A phenylalanine on an exposed strand, with charged and polar residues around it, marks the binding site on this target, a VOC family protein from Actinomycetes. The binder is an 88-residue minibinder that faces it with a sheet of four strands. All structures and effects on binding described here come from prediction, with nothing measured at the bench.

Target sequence: MTDTITAHLNFRGQARSALEFYRTVFGGDVTIATYADTHQADDPAQADAVAFGQLTSPTGLRLLAYDVQTAKPYDQGRNSFYLALHGDDPVATRYQWDRLIERGSVLTPLGPSAFAPLYGMLTDRYGVTWIVSAG

Starting binder: SDNDDEIRRNLRRAQRVIREAEAELENPTIQSDLFQIDDDQEVLVVDLTERRRDARGRRRKRRIVIFVFIKFDDDGNISRVVVVRKDN

Co-folded model of the target and the binder:
């Protein structure tokens, strides 16, 4: 399989903390270039905002994010898309669920379903909605 | 123009920074990807990862990520190039 899709999870100031949070869920490395790093920080209050950031997990999961510049409109929206997390290991998947749900909202409790032995939906503390399944 | 010369200089710098990072690592795995991050910017991400064992046999990971930000003007020409190196 040669075609891929990569998610860009964009924010208005929370990209660093969101990527660091996802690192606690998935492990791996967070790497960030700021607007100061790229000489795009005309407003000093935005100097530490994320011009581009990535999380690369040990299992190959990759999440990208940046902070949309204040000169541009930003609306995260609701229910326009979800991220689907498909785990091979139910123990690891339940751990990831437990981390993702902290300060978040449950839409469908994690449990058995017609689709999988483990299935659930949540919106995390950063407003990202996840469909989580294993098995 | 002075801007065109600076752009060419910074493109050469990006190549040099990538080559130097590769030389600092022993047999790195190299992954590069180009992303659109606005209607007028692209970022080339060059991710160099070395995994080796130290003298005690413990696994070691060393990683260098190089971002090359490329900004375009309204005519579609490159107007700015910035190279950012991050060691993890």
């Amino acid at each position: 399989m040669t075609d891929t899709i990569t998610a860009h999870l964009n924010f208005r100031g929370q990209a660093r903390s969101a990527l660091e949070f996802y690192r606690t869920v998935f492990g791996g490395d967070v790497t960030i270039a700021t607007y100061a790093d790229t000489h795009q920080a005309d407003d000093p209050a935005q100097a530490d905002a994320v011009a581009f950031g990535q999380l690369t997990s040990p299992t190959g999961l990759r999440l990208l994010a940046y902070d949309v510049q204040t000169a541009k409109p930003y609306d995260q929206g609701r229910n326009s898309f979800y991220l689907a997390l498909h785990g091979d290991d139910p123990v690891a998947t339940r751990y990831q669920w437990d981390r993702l749900i902290e300060r978040g909202s449950v839409l469908t409790p994690l449990g058995p379903s017609a689709f999988a032995p483990l299935y659930g939906m949540l919106t995390d503390r950063y407003g990202v909605t996840w469909i989580v399944s294993a098995g | 123009s002075d801007n065109d010369d600076e752009i060419r200089r910074n493109l050469r710098r990006a190549q040099r920074v990538i080559r130097e990072a590769e030389a600092e690592l022993e047999n790195p795995t190299i992954q590069s990807d180009l992303f659109q991050i606005d209607d007028d910017q692209e970022v080339l991400v060059v991710d160099l990862t070395e995994r080796r064992r130290d003298a005690r046999g413990r696994r070691r990971k060393r990683r260098i990520v190089i971002f090359v930000f490329i900004k375009f003007d309204d005519d579609g020409n490159i107007s700015r190039v910035v190279v950012v190196r991050k060691d993890n």

Each step makes mutations in the template, the best binder so far, and is judged against it. Mutated positions always belong to the binder, and the residues they touch belong to the target.

Q: Say we engineer R63Y, R80Y and K86L into the starting binder. Arg63 in strand 3 pairs with target Asp29 and hydrogen-bonds to Thr56. In strand 4, Arg80 binds the backbone of target His39, and Lys86 pairs with Asp37. Gain, loss or no real change in predicted binding?

A: Loss. Tyr63 still rests against target Asp29, Tyr80 bonds to the Thr38 backbone, and Leu86 touches Thr31. Neutral side chains cannot form the old salt bridges, and new polar contacts elsewhere apparently do not compensate.

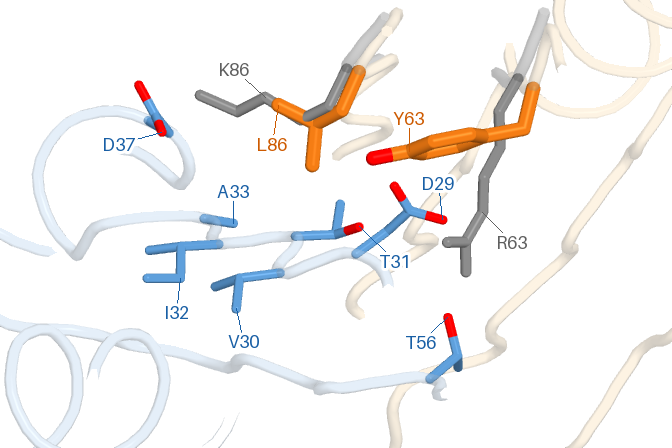
R63Y and K86L near target Asp29, Thr31 and Asp37, with old side chains gray, new ones orange and target residues blue. Here and below, any dashes link polar atoms that lie close in one sampled model; some don't hold up in repeat predictions, and the text doesn't count them.

Q: Quick check on D33Q, V45R and K61H. Asp33 in strand 1 pairs with target Arg62, Val45 in strand 2 lies against the site's phenylalanine, Phe52, and Lys61 in strand 3 pairs with Asp29. Gain, loss or wash?

A: A large predicted loss. Gln33 and His61 make no lasting contact. Arg45 hydrogen-bonds to target Gln54 but brings positive charge close to Arg62, so repulsion probably adds to the cost.

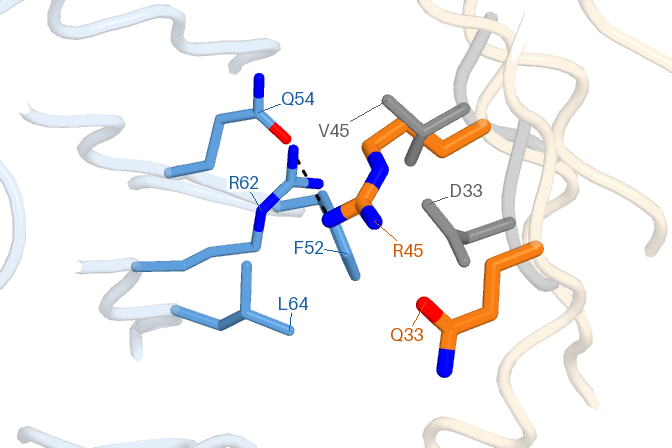
V45R and D33Q with target Phe52, Gln54 and Arg62.

Q: Claim: K61I, R63P and F67W give a better binder. All lie in strand 3, where Lys61 and Arg63 pair with target Asp29 and Phe67 covers Thr31, Ala33 and Phe52. Agree or disagree?

A: Disagree; it is predicted to bind worse. Trp67 reaches more of the target, including Ile32 and Gln54, but Asp29 loses its salt bridges. Proline, lacking a backbone NH, may also disturb the strand.

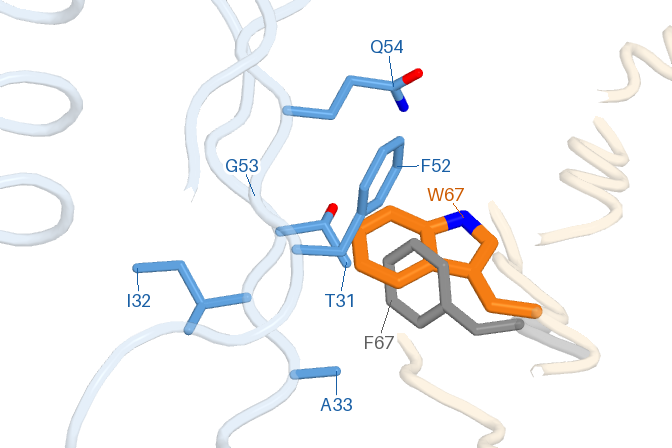
F67W with target Thr31, Ala33, Phe52 and Gln54.

Q: How do I37L, V43L and R63H affect recognition? Ile37 in strand 1 touches target Phe52 and Tyr66, Val43 in strand 2 touches Phe52, and Arg63 pairs with Asp29.

A: Predicted recognition suffers. Leu43 keeps its contact and His63 hydrogen-bonds to target Asp29, but Leu37 leaves Tyr66 and only grazes Phe52. Shape may matter here, since leucine branches farther from the backbone than isoleucine.

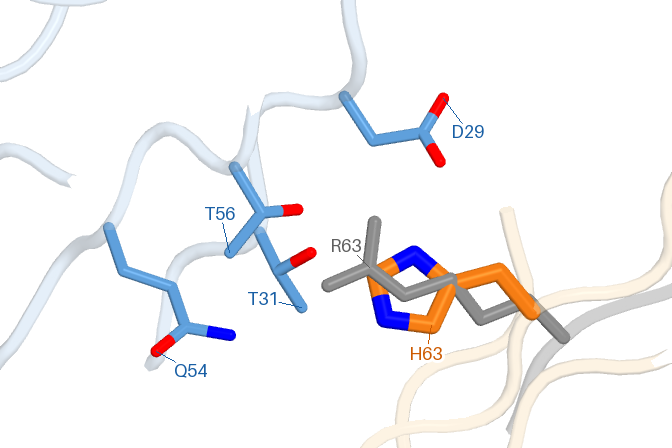
R63H with target Asp29, Thr31 and Thr56.

Q: Say we introduce D33E, D47P and V65I. Asp33 pairs with target Arg62, Asp47 in strand 2 brushes Gln54 and Thr56, and Val65 in strand 3 rests on Thr31. Gain, loss or no real change?

A: A large loss in predicted binding. Glu33 and Ile65 preserve the old contacts, while Pro47 has none. Binder Lys61 also loses its bridge to target Asp29, suggesting that proline distorts the neighbouring sheet.

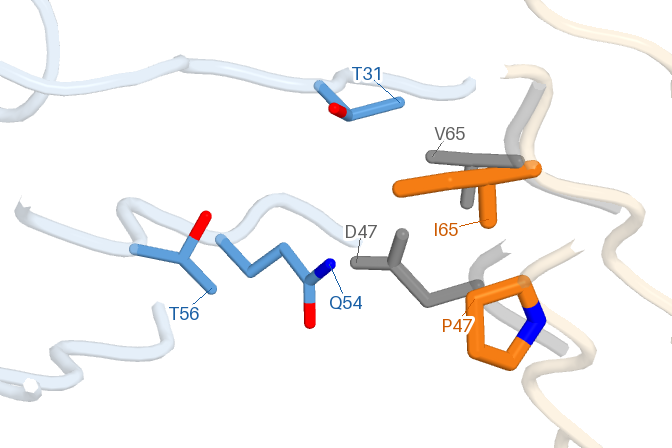
V65I and D47P with target Thr31, Gln54 and Thr56.

Q: Quick check on F35M, D38T and R63E. In strand 1, Phe35 nestles among target His8, Phe52, Arg62 and Leu64, and Asp38 pairs with Lys72. Arg63 pairs with Asp29. Gain, loss or wash?

A: A heavy predicted loss. Met35 retains only target Phe52 and Leu64, Thr38 swaps the salt bridge for contact with Tyr66, and Glu63 puts negative charge beside Asp29. Reduced packing and repulsion plausibly combine.

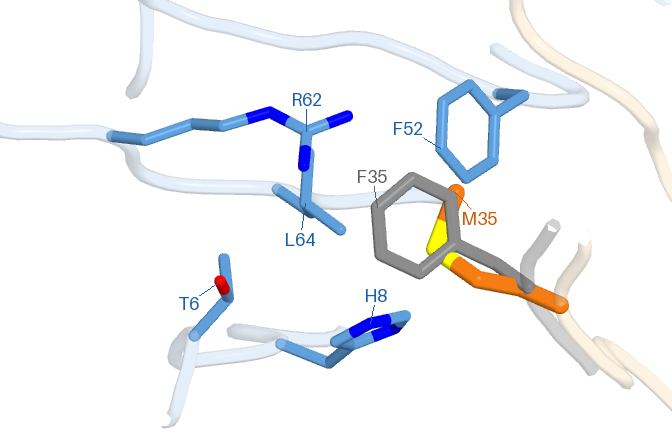
F35M with target His8, Phe52, Arg62 and Leu64.

Q: Claim: Q31N, D47N and R63T improve on the template. Gln31 in strand 1 skims target Arg62, Asp47 brushes Gln54 and Thr56, and Arg63 binds Asp29 and Thr56. Agree or disagree?

A: Disagree; predicted binding is about equal. Asn31 makes no lasting contact, Asn47 hydrogen-bonds to target Gln54, and Thr63 hardly reaches Asp29. The salt bridge from position 63 therefore seems dispensable, at least in this combination.

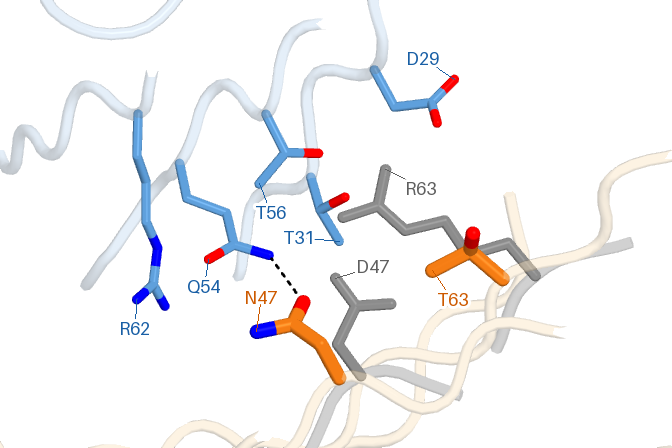
R63T and D47N with target Asp29, Gln54 and Thr56.

Q: What do Q41Y, V45E and F67Y do to recognition? Gln41 in strand 2 hydrogen-bonds to target Gln40, Val45 touches Phe52, and Phe67 covers Thr31, Ala33 and Phe52.

A: Recognition is predicted to suffer badly. Tyr41 bonds to the target's Ala51 backbone, Glu45 to Gln54 and Tyr67 to Thr31, while binder Arg63 and Asn88 lose hydrogen bonds. Burying polar groups around target Phe52 may cost more in shed water than the new bonds repay.

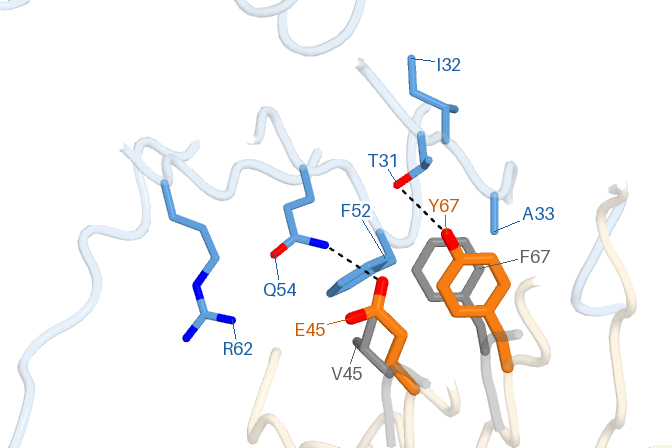
F67Y and V45E with target Thr31, Phe52 and Gln54.

Q: Say we make V84I, K86A and N88S, near the binder's C-terminus. Val84 touches target Asp37, Lys86 pairs with it and lies against Thr31, and Asn88 hydrogen-bonds to Thr31. Gain, loss or no real change?

A: A predicted loss. Ile84 keeps its contact, but Ala86 and Ser88 only skim the target. The missing salt bridge and hydrogen bond are the likely causes.

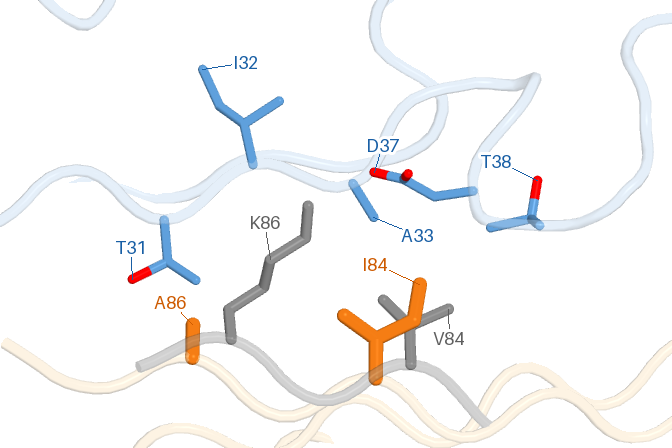
V84I and K86A with target Thr31, Asp37 and Thr38.

Q: Quick check on L25I, R80V and K86V. Leu25 sits in a loop away from the interface, Arg80 binds target His39, and Lys86 contacts Thr31 and Asp37. Gain, loss or wash?

A: Loss, by prediction. None of the new residues holds a contact. Binder Val81 and Val83 meet the target in place of Val82 and Val84, suggesting that strand 4 shifts without its long, charged anchors.

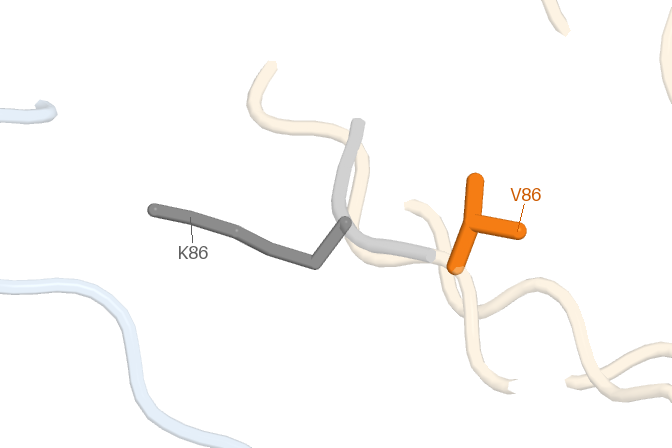
K86V, with the old binder overlaid on the new pose and no target residue near enough to draw.

Q: Claim: Q36D, I37Y and F69L give a better binder. Gln36 in strand 1 grazes target His8, Ile37 touches Phe52 and Tyr66, and Phe69 in strand 3 lies among Ala33, Thr38, Ala51 and Phe52. Agree or disagree?

A: Disagree; modelled binding is worse. Asp36 has no partner, and Tyr37 adds hydrogen bonds to target His8 and Lys72. Leu69, however, touches only Gln40, and binder Phe35 slips off target Arg62 and Leu64. The lost aromatic packing probably outweighs the additions.

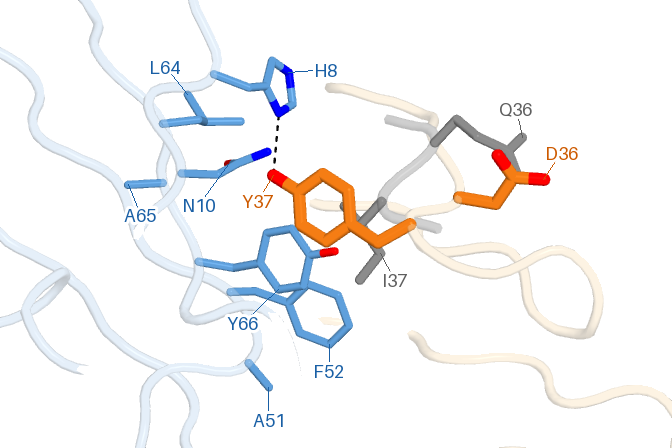
I37Y and Q36D with target His8, Phe52 and Tyr66.

Q: How does recognition respond to D39E, V43I and V82H? Asp39, in a loop, pairs with target Lys72, Val43 touches Phe52, and Val82 in strand 4 touches Thr38.

A: Predicted recognition suffers. Ile43 stays on target Phe52, and His82 touches Thr38 and His39 while bonding to the Asp37 backbone. Glu39 misses Lys72 in this model. That gap or the larger side chains could be responsible; the contacts do not settle it.

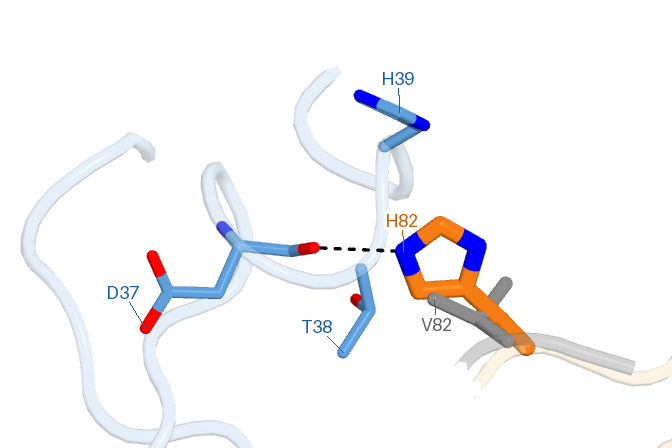
V82H with target Asp37, Thr38 and His39.

Q: Say we try Q31L, D47F and R63T. Gln31 skims target Arg62, Asp47 brushes Gln54 and Thr56, and Arg63 pairs with Asp29. Gain, loss or no real change?

A: A large predicted loss. Leu31 and Thr63 make no lasting contact, and Phe47 lies against target Gln54 and Thr56. The earlier R63T variant, with asparagine at 31 and 47, held level, so one or both hydrophobic replacements probably suit this polar patch poorly.

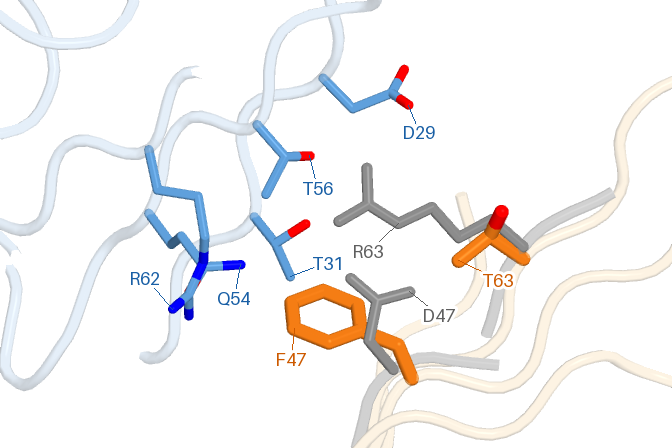
R63T and D47F with target Asp29, Gln54 and Thr56.

Q: Quick check on K61R, R63Y and K86P. Lys61 and Arg63 pair with target Asp29, and Lys86 with Asp37. Gain, loss or wash?

A: A predicted loss. Arg61 keeps its salt bridge, and Tyr63 hydrogen-bonds to target Gln54 and Thr56. Pro86 touches Ile32 but gives up Asp37. Every variant lacking binder Lys86 has fared worse, which suggests its charge matters, though it is never changed alone.

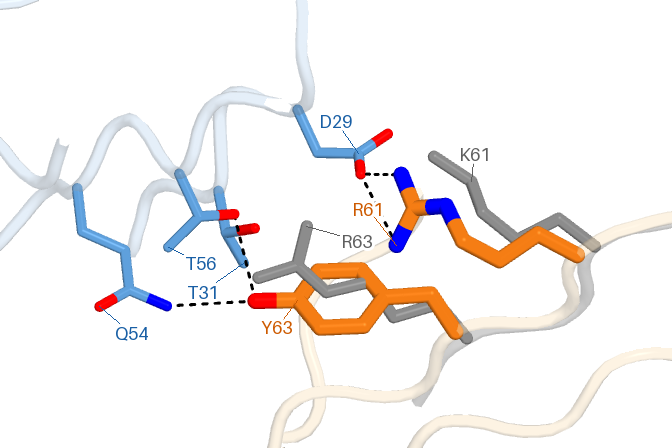
R63Y and K61R with target Asp29, Gln54 and Thr56.

Q: Claim: D33N, F35W and R63T improve on the template. Asp33 pairs with target Arg62, Phe35 sits among His8, Phe52, Arg62 and Leu64, and Arg63 pairs with Asp29. Agree or disagree?

A: Agree, it is predicted to bind better, and all three mutations enter the template. Asn33 and Thr63 only graze their old partners, but binder Asp47 takes over the bridge to target Arg62. Trp35 keeps Phe52 and Leu64 and reaches Thr6. Its broader ring may fill this patch better, although its contribution is not isolated.

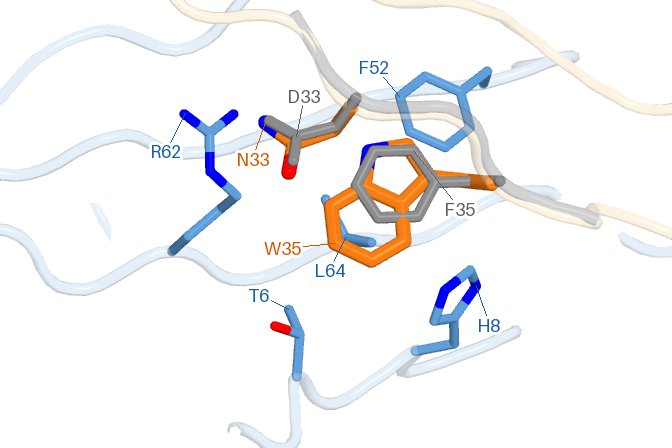
F35W and D33N with target Thr6, Phe52, Arg62 and Leu64.

Q: How do I7V, I66V and F72K affect recognition by the new template? Ile7 is in helix 1, Ile66 and Phe72 are in strand 3, and none has a lasting target contact.

A: Predicted recognition looks essentially the same, so the template stands. The replacements also stay clear of the target, which probably explains the lack of effect.

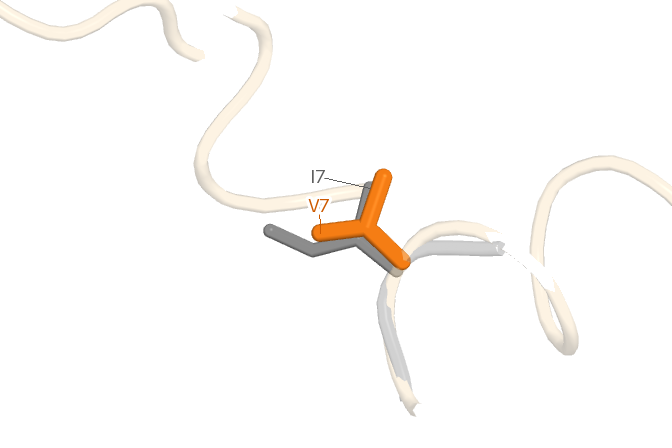
I7V, with no target residue near enough to draw.

Q: Say we add Q31E, D39E and I70F. In this template Gln31 hydrogen-bonds to target Arg62, Asp39 pairs with Lys72, and Ile70 in strand 3 has no target partner. Gain, loss or no real change?

A: A predicted gain, and all three are kept. Glu31 forms a salt bridge with target Arg62, Glu39 this time reaches Lys72, and Phe70 stays off the interface. Added attraction to Arg62 is a plausible reason, though the credit cannot be divided.

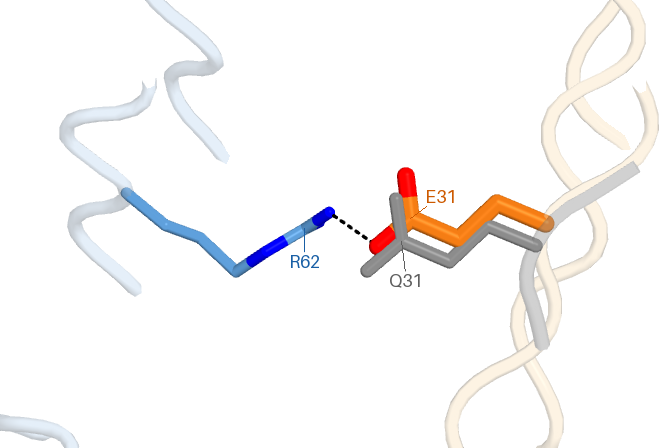
Q31E with target Arg62.

This last template is the best design overall. It carries Q31E, D33N, F35W, D39E, R63T and I70F, has a confidently modelled interface, and is predicted to bind better than the start.

Final binder: SDNDDEIRRNLRRAQRVIREAEAELENPTIESNLWQIDEDQEVLVVDLTERRRDARGRRRKRTIVIFVFFKFDDDGNISRVVVVRKDN

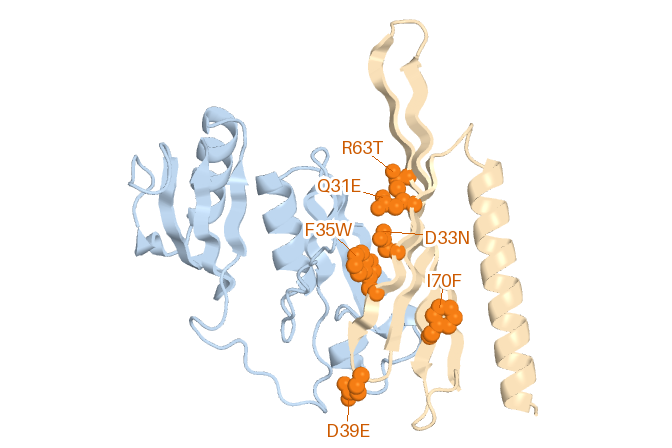
The final complex, with the target pale blue, the binder pale orange and side chains that differ from the start as orange spheres.

The predictions favor a nonpolar cover for target Phe52: tryptophan at binder position 35, phenylalanines at 67 and 69, and compact branched residues at 37, 43 and 45. Binder valines at 65, 82 and 84 extend the packing to target Thr31, Thr38 and Asp37.

Around that core, they favor complementary charge. Binder Glu31 and Asp47 meet target Arg62, binder Asp38 and Glu39 meet target Lys72, and binder Lys61 and Lys86 meet target Asp29 and Asp37. Binder Gln41, Arg80 and Asn88 supply hydrogen bonds at the edges, while positions 33 and 63 can be small, polar and neutral.

With the caution that every mutation is tested alongside others, the predictions argue against prolines in the contacting strands, like charges beside target Asp29 or Arg62, charged residues at binder position 45, a bulky hydrophobic residue at 47, smaller replacements for the central aromatic rings, and removal of binder Lys86.